Fitting a minibinder to the helical face of an iron dependent repressor

A helical surface that mixes hydrocarbon, hydroxyl groups and charge poses a chemical problem: a binder must cover the nonpolar side chains without leaving their polar neighbors short of partners. The N-terminal DNA binding domain protein of an iron dependent repressor from Eubacteriales presents such a surface, with leucine, isoleucine and aromatic residues lying among serines, aspartates and arginines.

The target sequence is: MLTYAQKKYLFAIYRLGQTGGVISSSDVSRLVGVSKASTVKMTQRLSDEGYILKEPYGKISLTDAGIKASSALFSSCLILCDFLKNRVGIDEKEADEDAVRIVAQVSENTVDKLVRFALGDAVNA

The starting binder, 67 residues long, is: MRIRLSESELELYEENGEAYLELLARIAKRSRSREKRRFAREQLEALAEAFGSGDERLRRVLGEVSR

Every structure and binding effect described here is computed, not measured. Each round edits the parent, the best design so far, and is judged against it.

In the starting model, binder helix 1 lays L12 against target V115 and L119, while its E11 and E15 pair with target R116. Helix 2 covers target L78 and I79, and helix 3 sets F39 among target Y14, S71, F74, S75 and L78.

For round 1, consider L12→W, which is predicted to improve binding greatly. The leucine in helix 1 touches only target V115 and L119. Tryptophan keeps both, reaches target I79 and R116, and forms a hydrogen bond with target D112. The indole probably suits this spot because it offers a broad nonpolar face together with an NH for the nearby carboxylate. Binder A19 loses contact with target V123, but the variant becomes the parent.

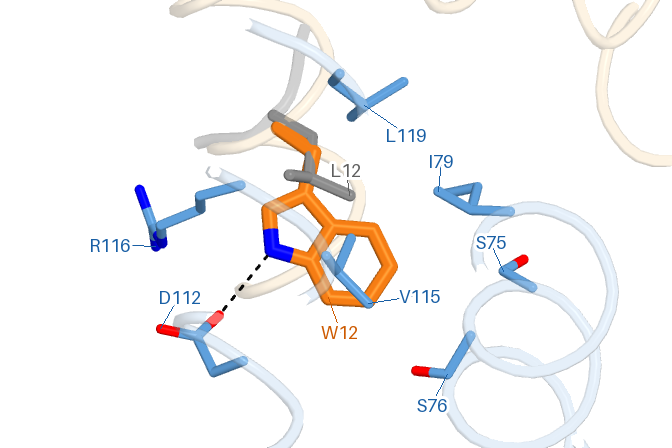
L12→W with target S75, S76, I79, D112, V115, R116 and L119, showing the old side chain in gray, the new one in orange and target residues in blue. In every panel, a dashed line is a polar contact in that particular model; only those that persist from model to model count as bonds in the text.

When I27→V is introduced into the parent in round 2, predicted binding is left essentially unchanged. Both branched side chains rest on target L78 from helix 2, so the extra carbon of isoleucine appears dispensable. Binder Y20 gains a hydrogen bond to target S75 without evident benefit, and the parent keeps I27.

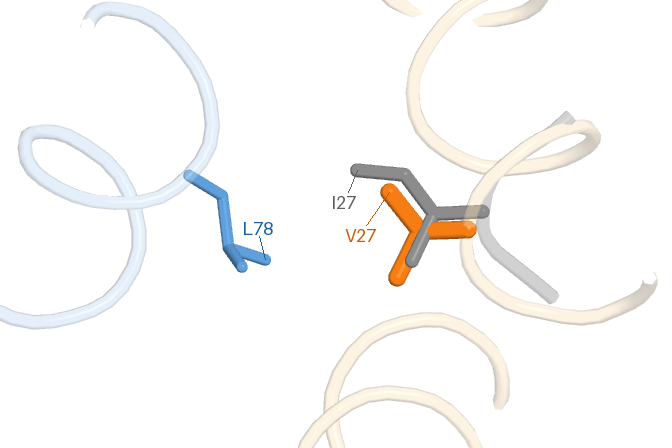
I27→V beside target L78.

In round 3, F39→L is a large loss for predicted binding. The phenylalanine in helix 3 lies against target Y14, S71, F74, S75 and L78. With leucine, the binder cannot be placed reliably, so there are no new contacts to compare. Since leucine is also hydrophobic, a reasonable inference is that this site needs the shape of a flat ring. The edit is dropped.

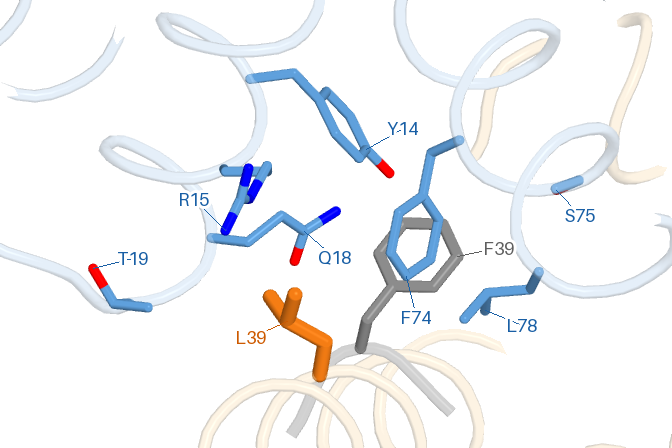
F39→L with target Y14, R15, Q18, T19, F74, S75 and L78.

With R4→K in round 4, the computed affinity stays about where it was. In the parent, this loop arginine forms a salt bridge with target D64 and leans on target I67 and K68. Lysine touches the same residues and keeps the positive charge but lacks the bridge, suggesting that this ion pair contributes little. R4 stays.

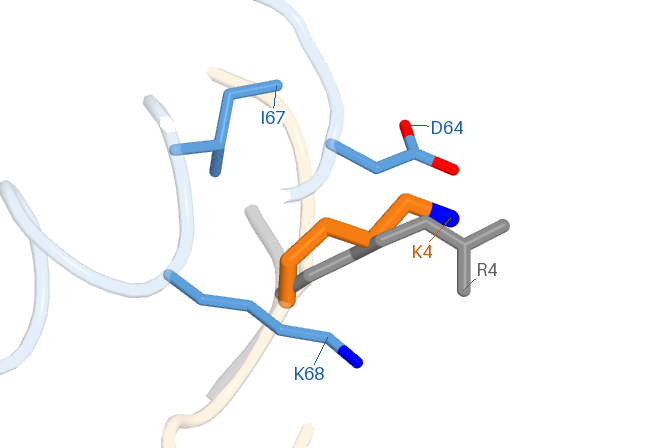
R4→K near target D64, I67 and K68.

Round 5 combines R4→W and Y20→W, which in this binder sharply reduce predicted binding. Tryptophan at loop position 4 touches target K68 but gives up D64 and I67. In helix 2, W20 keeps the tyrosine's contact with target I79 and adds S75, while binder E9 leaves target A72. The bulky rings may disturb how the binder sits, although neither can be blamed alone. Both are discarded.

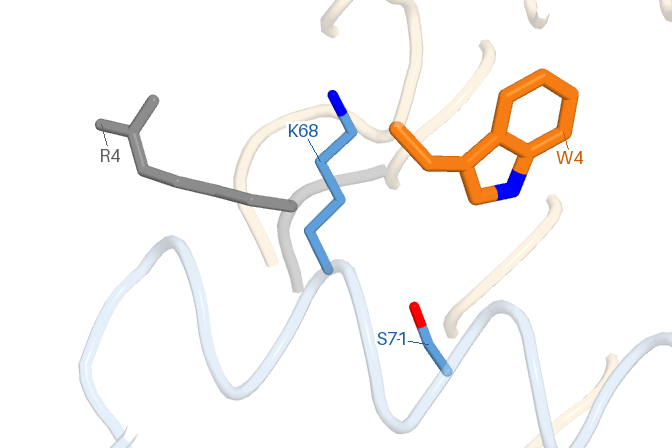
R4→W near target K68 and S71, with the old binder superimposed on the new pose.

The round 6 variant, carrying I3→L, W12→Y, N16→H and Y20→F, is expected to bind less avidly than the parent. Tyrosine at position 12 preserves the packing on target I79, V115, R116 and L119 but not the hydrogen bond to D112. Binder H16 adds target G120, binder F20 adds target L119, and position 3 still only grazes the surface. Elsewhere, binder Q43 loses its hydrogen bond to target S75, while the backbone of binder R4 gains one to target S71. The lost bonds may outweigh the additions, but the edits cannot be separated, and none is kept.

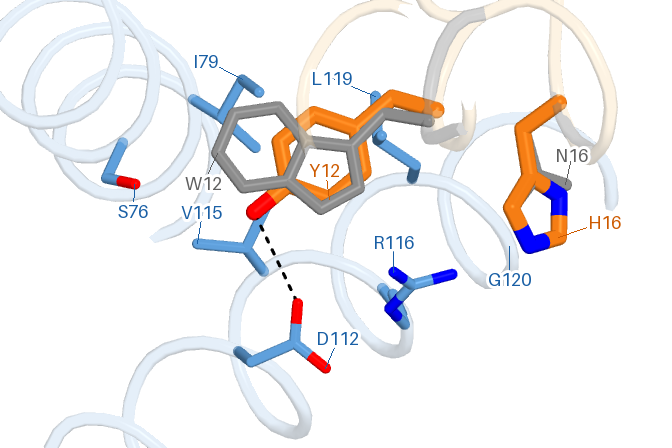
W12→Y and N16→H with target S76, I79, D112, V115, R116, L119 and G120.

For round 7, consider R38→H, which tends to leave modelled binding alone. The arginine in helix 3 only brushes target Q18, whereas histidine settles against it, and binder Y20 again picks up a hydrogen bond to target S75. A little more contact with a flexible polar side chain seems to be worth little. The parent is unchanged.

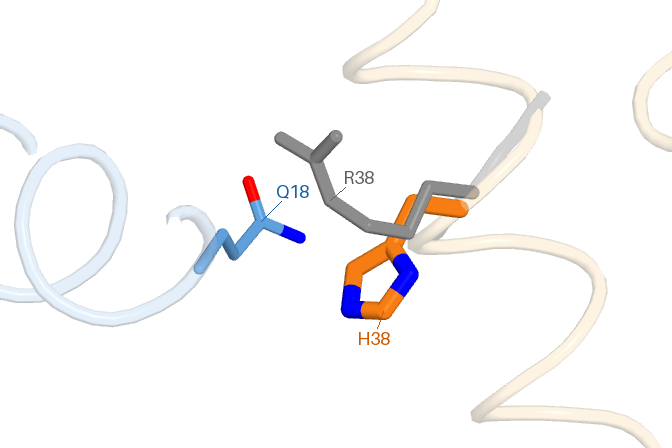
R38→H beside target Q18.

When L5→M is introduced in round 8, predicted binding is greatly weakened. The loop leucine makes only glancing contact with target K68 and S71, and methionine makes none that persists. These contacts do not explain so large an effect. The branched leucine might help position the binder's N-terminal loop, but that is conjecture. L5 is retained.

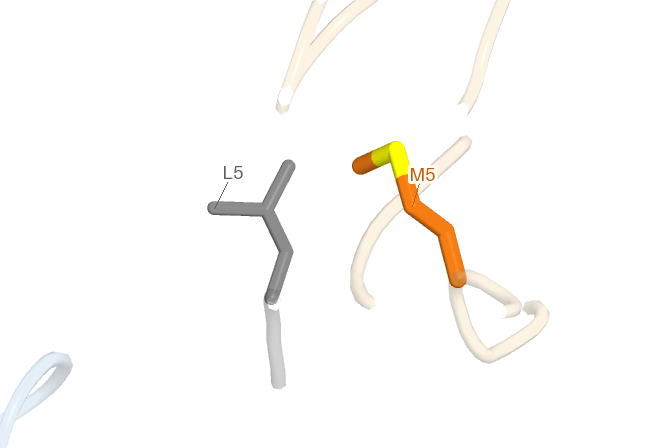
L5→M, with the old binder superimposed on the new pose and no target residue near enough to draw.

In round 9, the pair E35→V and F39→H is a gain for predicted binding. Both lie in helix 3. Valine trades the glutamate's salt bridge with target R15 for packing against target Q18 and F74. Histidine keeps the phenylalanine's packing on target Y14, S71, F74 and L78 and adds hydrogen bonds to Y14 and S75. Nearby, binder I3, W12 and K36 gain contact with target S71, S75 and F74, respectively, while binder E9 lets go of target S71 and S75.

Unlike the leucine of round 3, histidine preserves a flat ring, and its nitrogens can engage the surrounding hydroxyl groups. That is a plausible source of the gain, though the valine's nonpolar contact could matter as much. Both edits pass into the new parent.

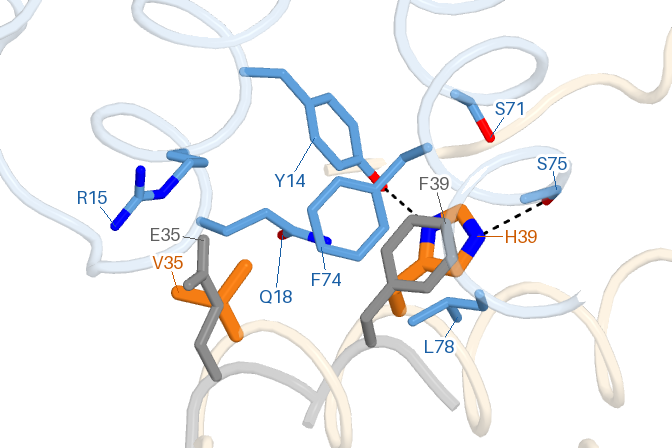
F39→H and E35→V with target Y14, R15, Q18, S71, F74, S75 and L78.

With N16→F in round 10, the predicted affinity falls. The asparagine, in the loop between helices 1 and 2, touches target L119. Phenylalanine also reaches target R116 and G120, and binder A19 gains target A122 and V123, so the contacts alone do not account for the decline. Asparagine adopts turn conformations that most residues find costly, which may matter in this loop. The parent keeps N16.

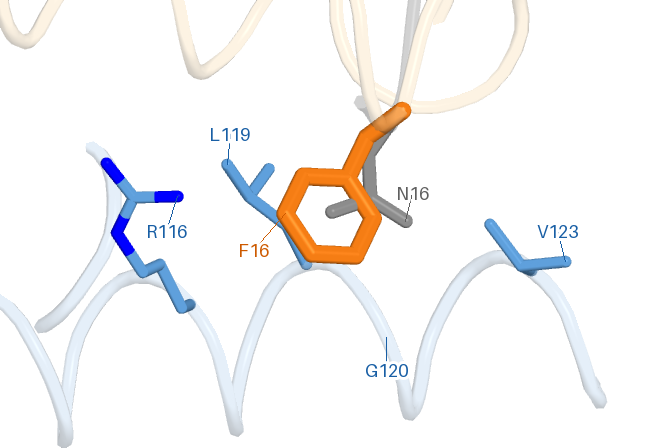
N16→F near target R116, L119, G120 and V123.

Round 11 pairs I3→L with Y20→F, and in this binder they reduce computed binding. The loop isoleucine rests on target S71, whereas leucine merely skims target K68. Binder M1 also loses target Y14 and G17, which suggests that the N-terminus is less well seated. Phenylalanine at position 20 covers target I79 and L119 just as tyrosine does, although a cost from the missing hydroxyl cannot be excluded. Neither edit is carried forward.

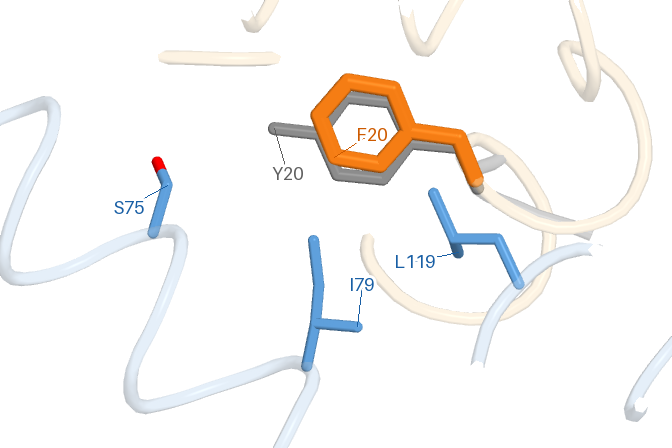
Y20→F with target S75, I79 and L119.

The round 12 variant, with I3→E and E15→W, is predicted to bind less tightly than the parent. Glutamate at position 3 abandons target S71 and brings a negative charge close to target D64. In helix 1, W15 packs against target R116 and L119 and hydrogen bonds to the R116 backbone, but the salt bridge made by binder E15 is gone. Binder M1 loses target Y14, G17 and L62, and binder E11 approaches the like-charged target D112. Repulsion and a loosened N-terminus may together outweigh the new packing, and the variant is set aside.

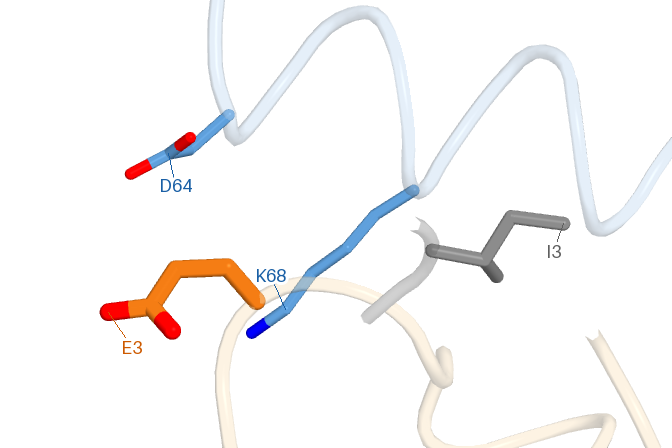
I3→E near target D64 and K68, with the old binder superimposed on the new pose.

For round 13, consider E22→I with E42→Q, which together leave predicted binding much as it was. Position 22 in helix 2 has no lasting contact with the target in either form. At position 42 in helix 3, the amide hydrogen bonds to target Q18 as the carboxylate does, so the charge seems unnecessary. The parent stands.

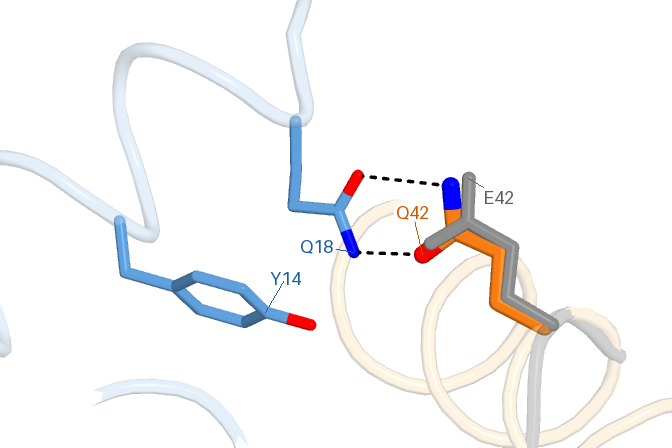
E42→Q with target Y14 and Q18.

When R4→I, A25→G, E42→Q and R59→M are introduced in round 14, predicted binding is improved. In this parent, binder R4 only grazes target K68. Isoleucine packs against target D64 and K68, perhaps using the hydrocarbon portions of those charged side chains, and binder E9 regains target S75. Binder Q42 keeps the hydrogen bond to target Q18, while positions 25 in helix 2 and 59 in helix 4 have no stable target contact before or after. Position 4 shows the clearest local change, but indirect effects of the other edits remain possible. All four enter the parent.

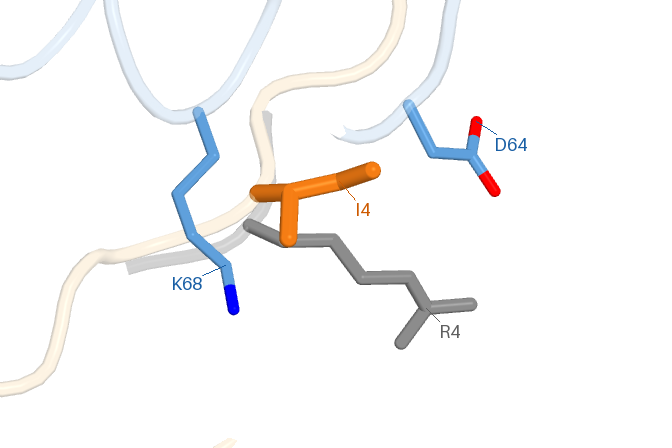
R4→I beside target D64 and K68.

In round 15, R2→K is predicted to be binding-neutral. Either side chain at this loop position makes only marginal contact with target I67, and both are long and positively charged, so the target probably sees little difference. R2 stays.

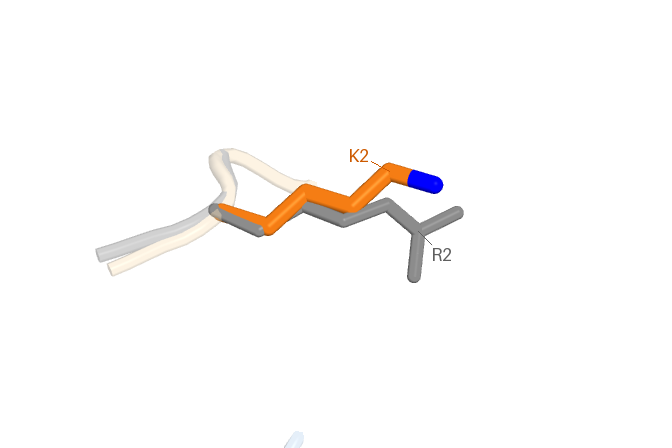
R2→K, with no target residue near enough to draw.

With E11→D in round 16, the modelled affinity holds about level. Aspartate is shorter by one methylene group but still forms the salt bridge from helix 1 to target R116, whose flexible side chain presumably takes up the difference. The parent keeps E11.

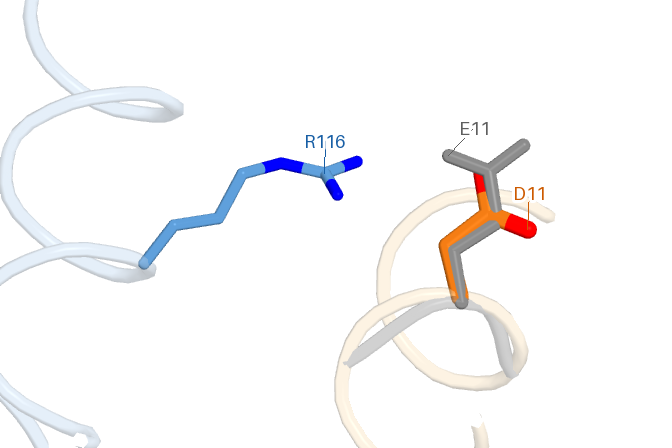
E11→D beside target R116.

The best design overall is the one from round 14, which carries R4→I, L12→W, A25→G, E35→V, F39→H, E42→Q and R59→M. It is predicted to bind far better than the starting design, and its interface is modelled with confidence.

Its sequence is: MRIILSESELEWYEENGEAYLELLGRIAKRSRSRVKRRHARQQLEALAEAFGSGDERLMRVLGEVSR

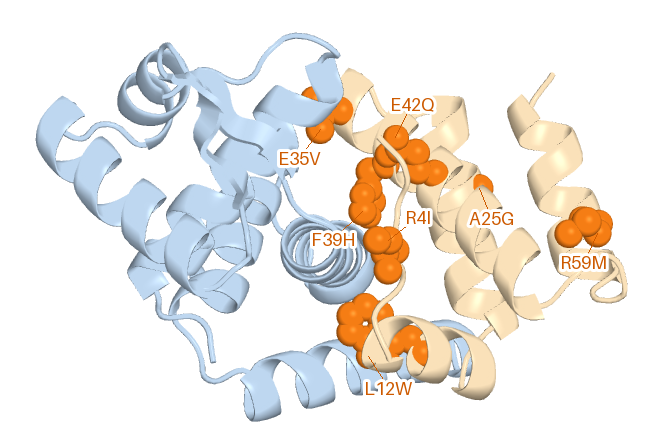
The whole final complex, with the target in pale blue, the binder in pale orange and the side chains that differ from the start as orange spheres.

Against this target, the predictions favor a binder anchored by rings at positions 12 and 39. Tryptophan at 12, the only gain traced to a single edit, spans target I79, V115 and L119 while hydrogen bonding to D112. Position 39 appears to need a flat ring against target Y14, F74 and L78, and histidine, accompanied by valine at 35, fares best of those tried. Between these anchors, binder Y20, L23 and I27 cover the nonpolar target residues L78, I79 and L119. Complementary charges surround them, with binder E11 and E15 facing target R116, binder R26 facing target D82, and binder K36 facing target D96.

The predictions also favor keeping binder I3, L5 and N16 in the loops, with isoleucine at 4 as part of a combination, and they tolerate modest substitutions at 2, 11, 27, 38 and 42. They disfavor leucine at 39, methionine at 5 and phenylalanine at 16. On the weaker evidence of combined edits, they also argue against tryptophans at both 4 and 20, leucine at 3 with phenylalanine at 20, and an acid near target D64 coupled with the loss of a salt bridge to target R116.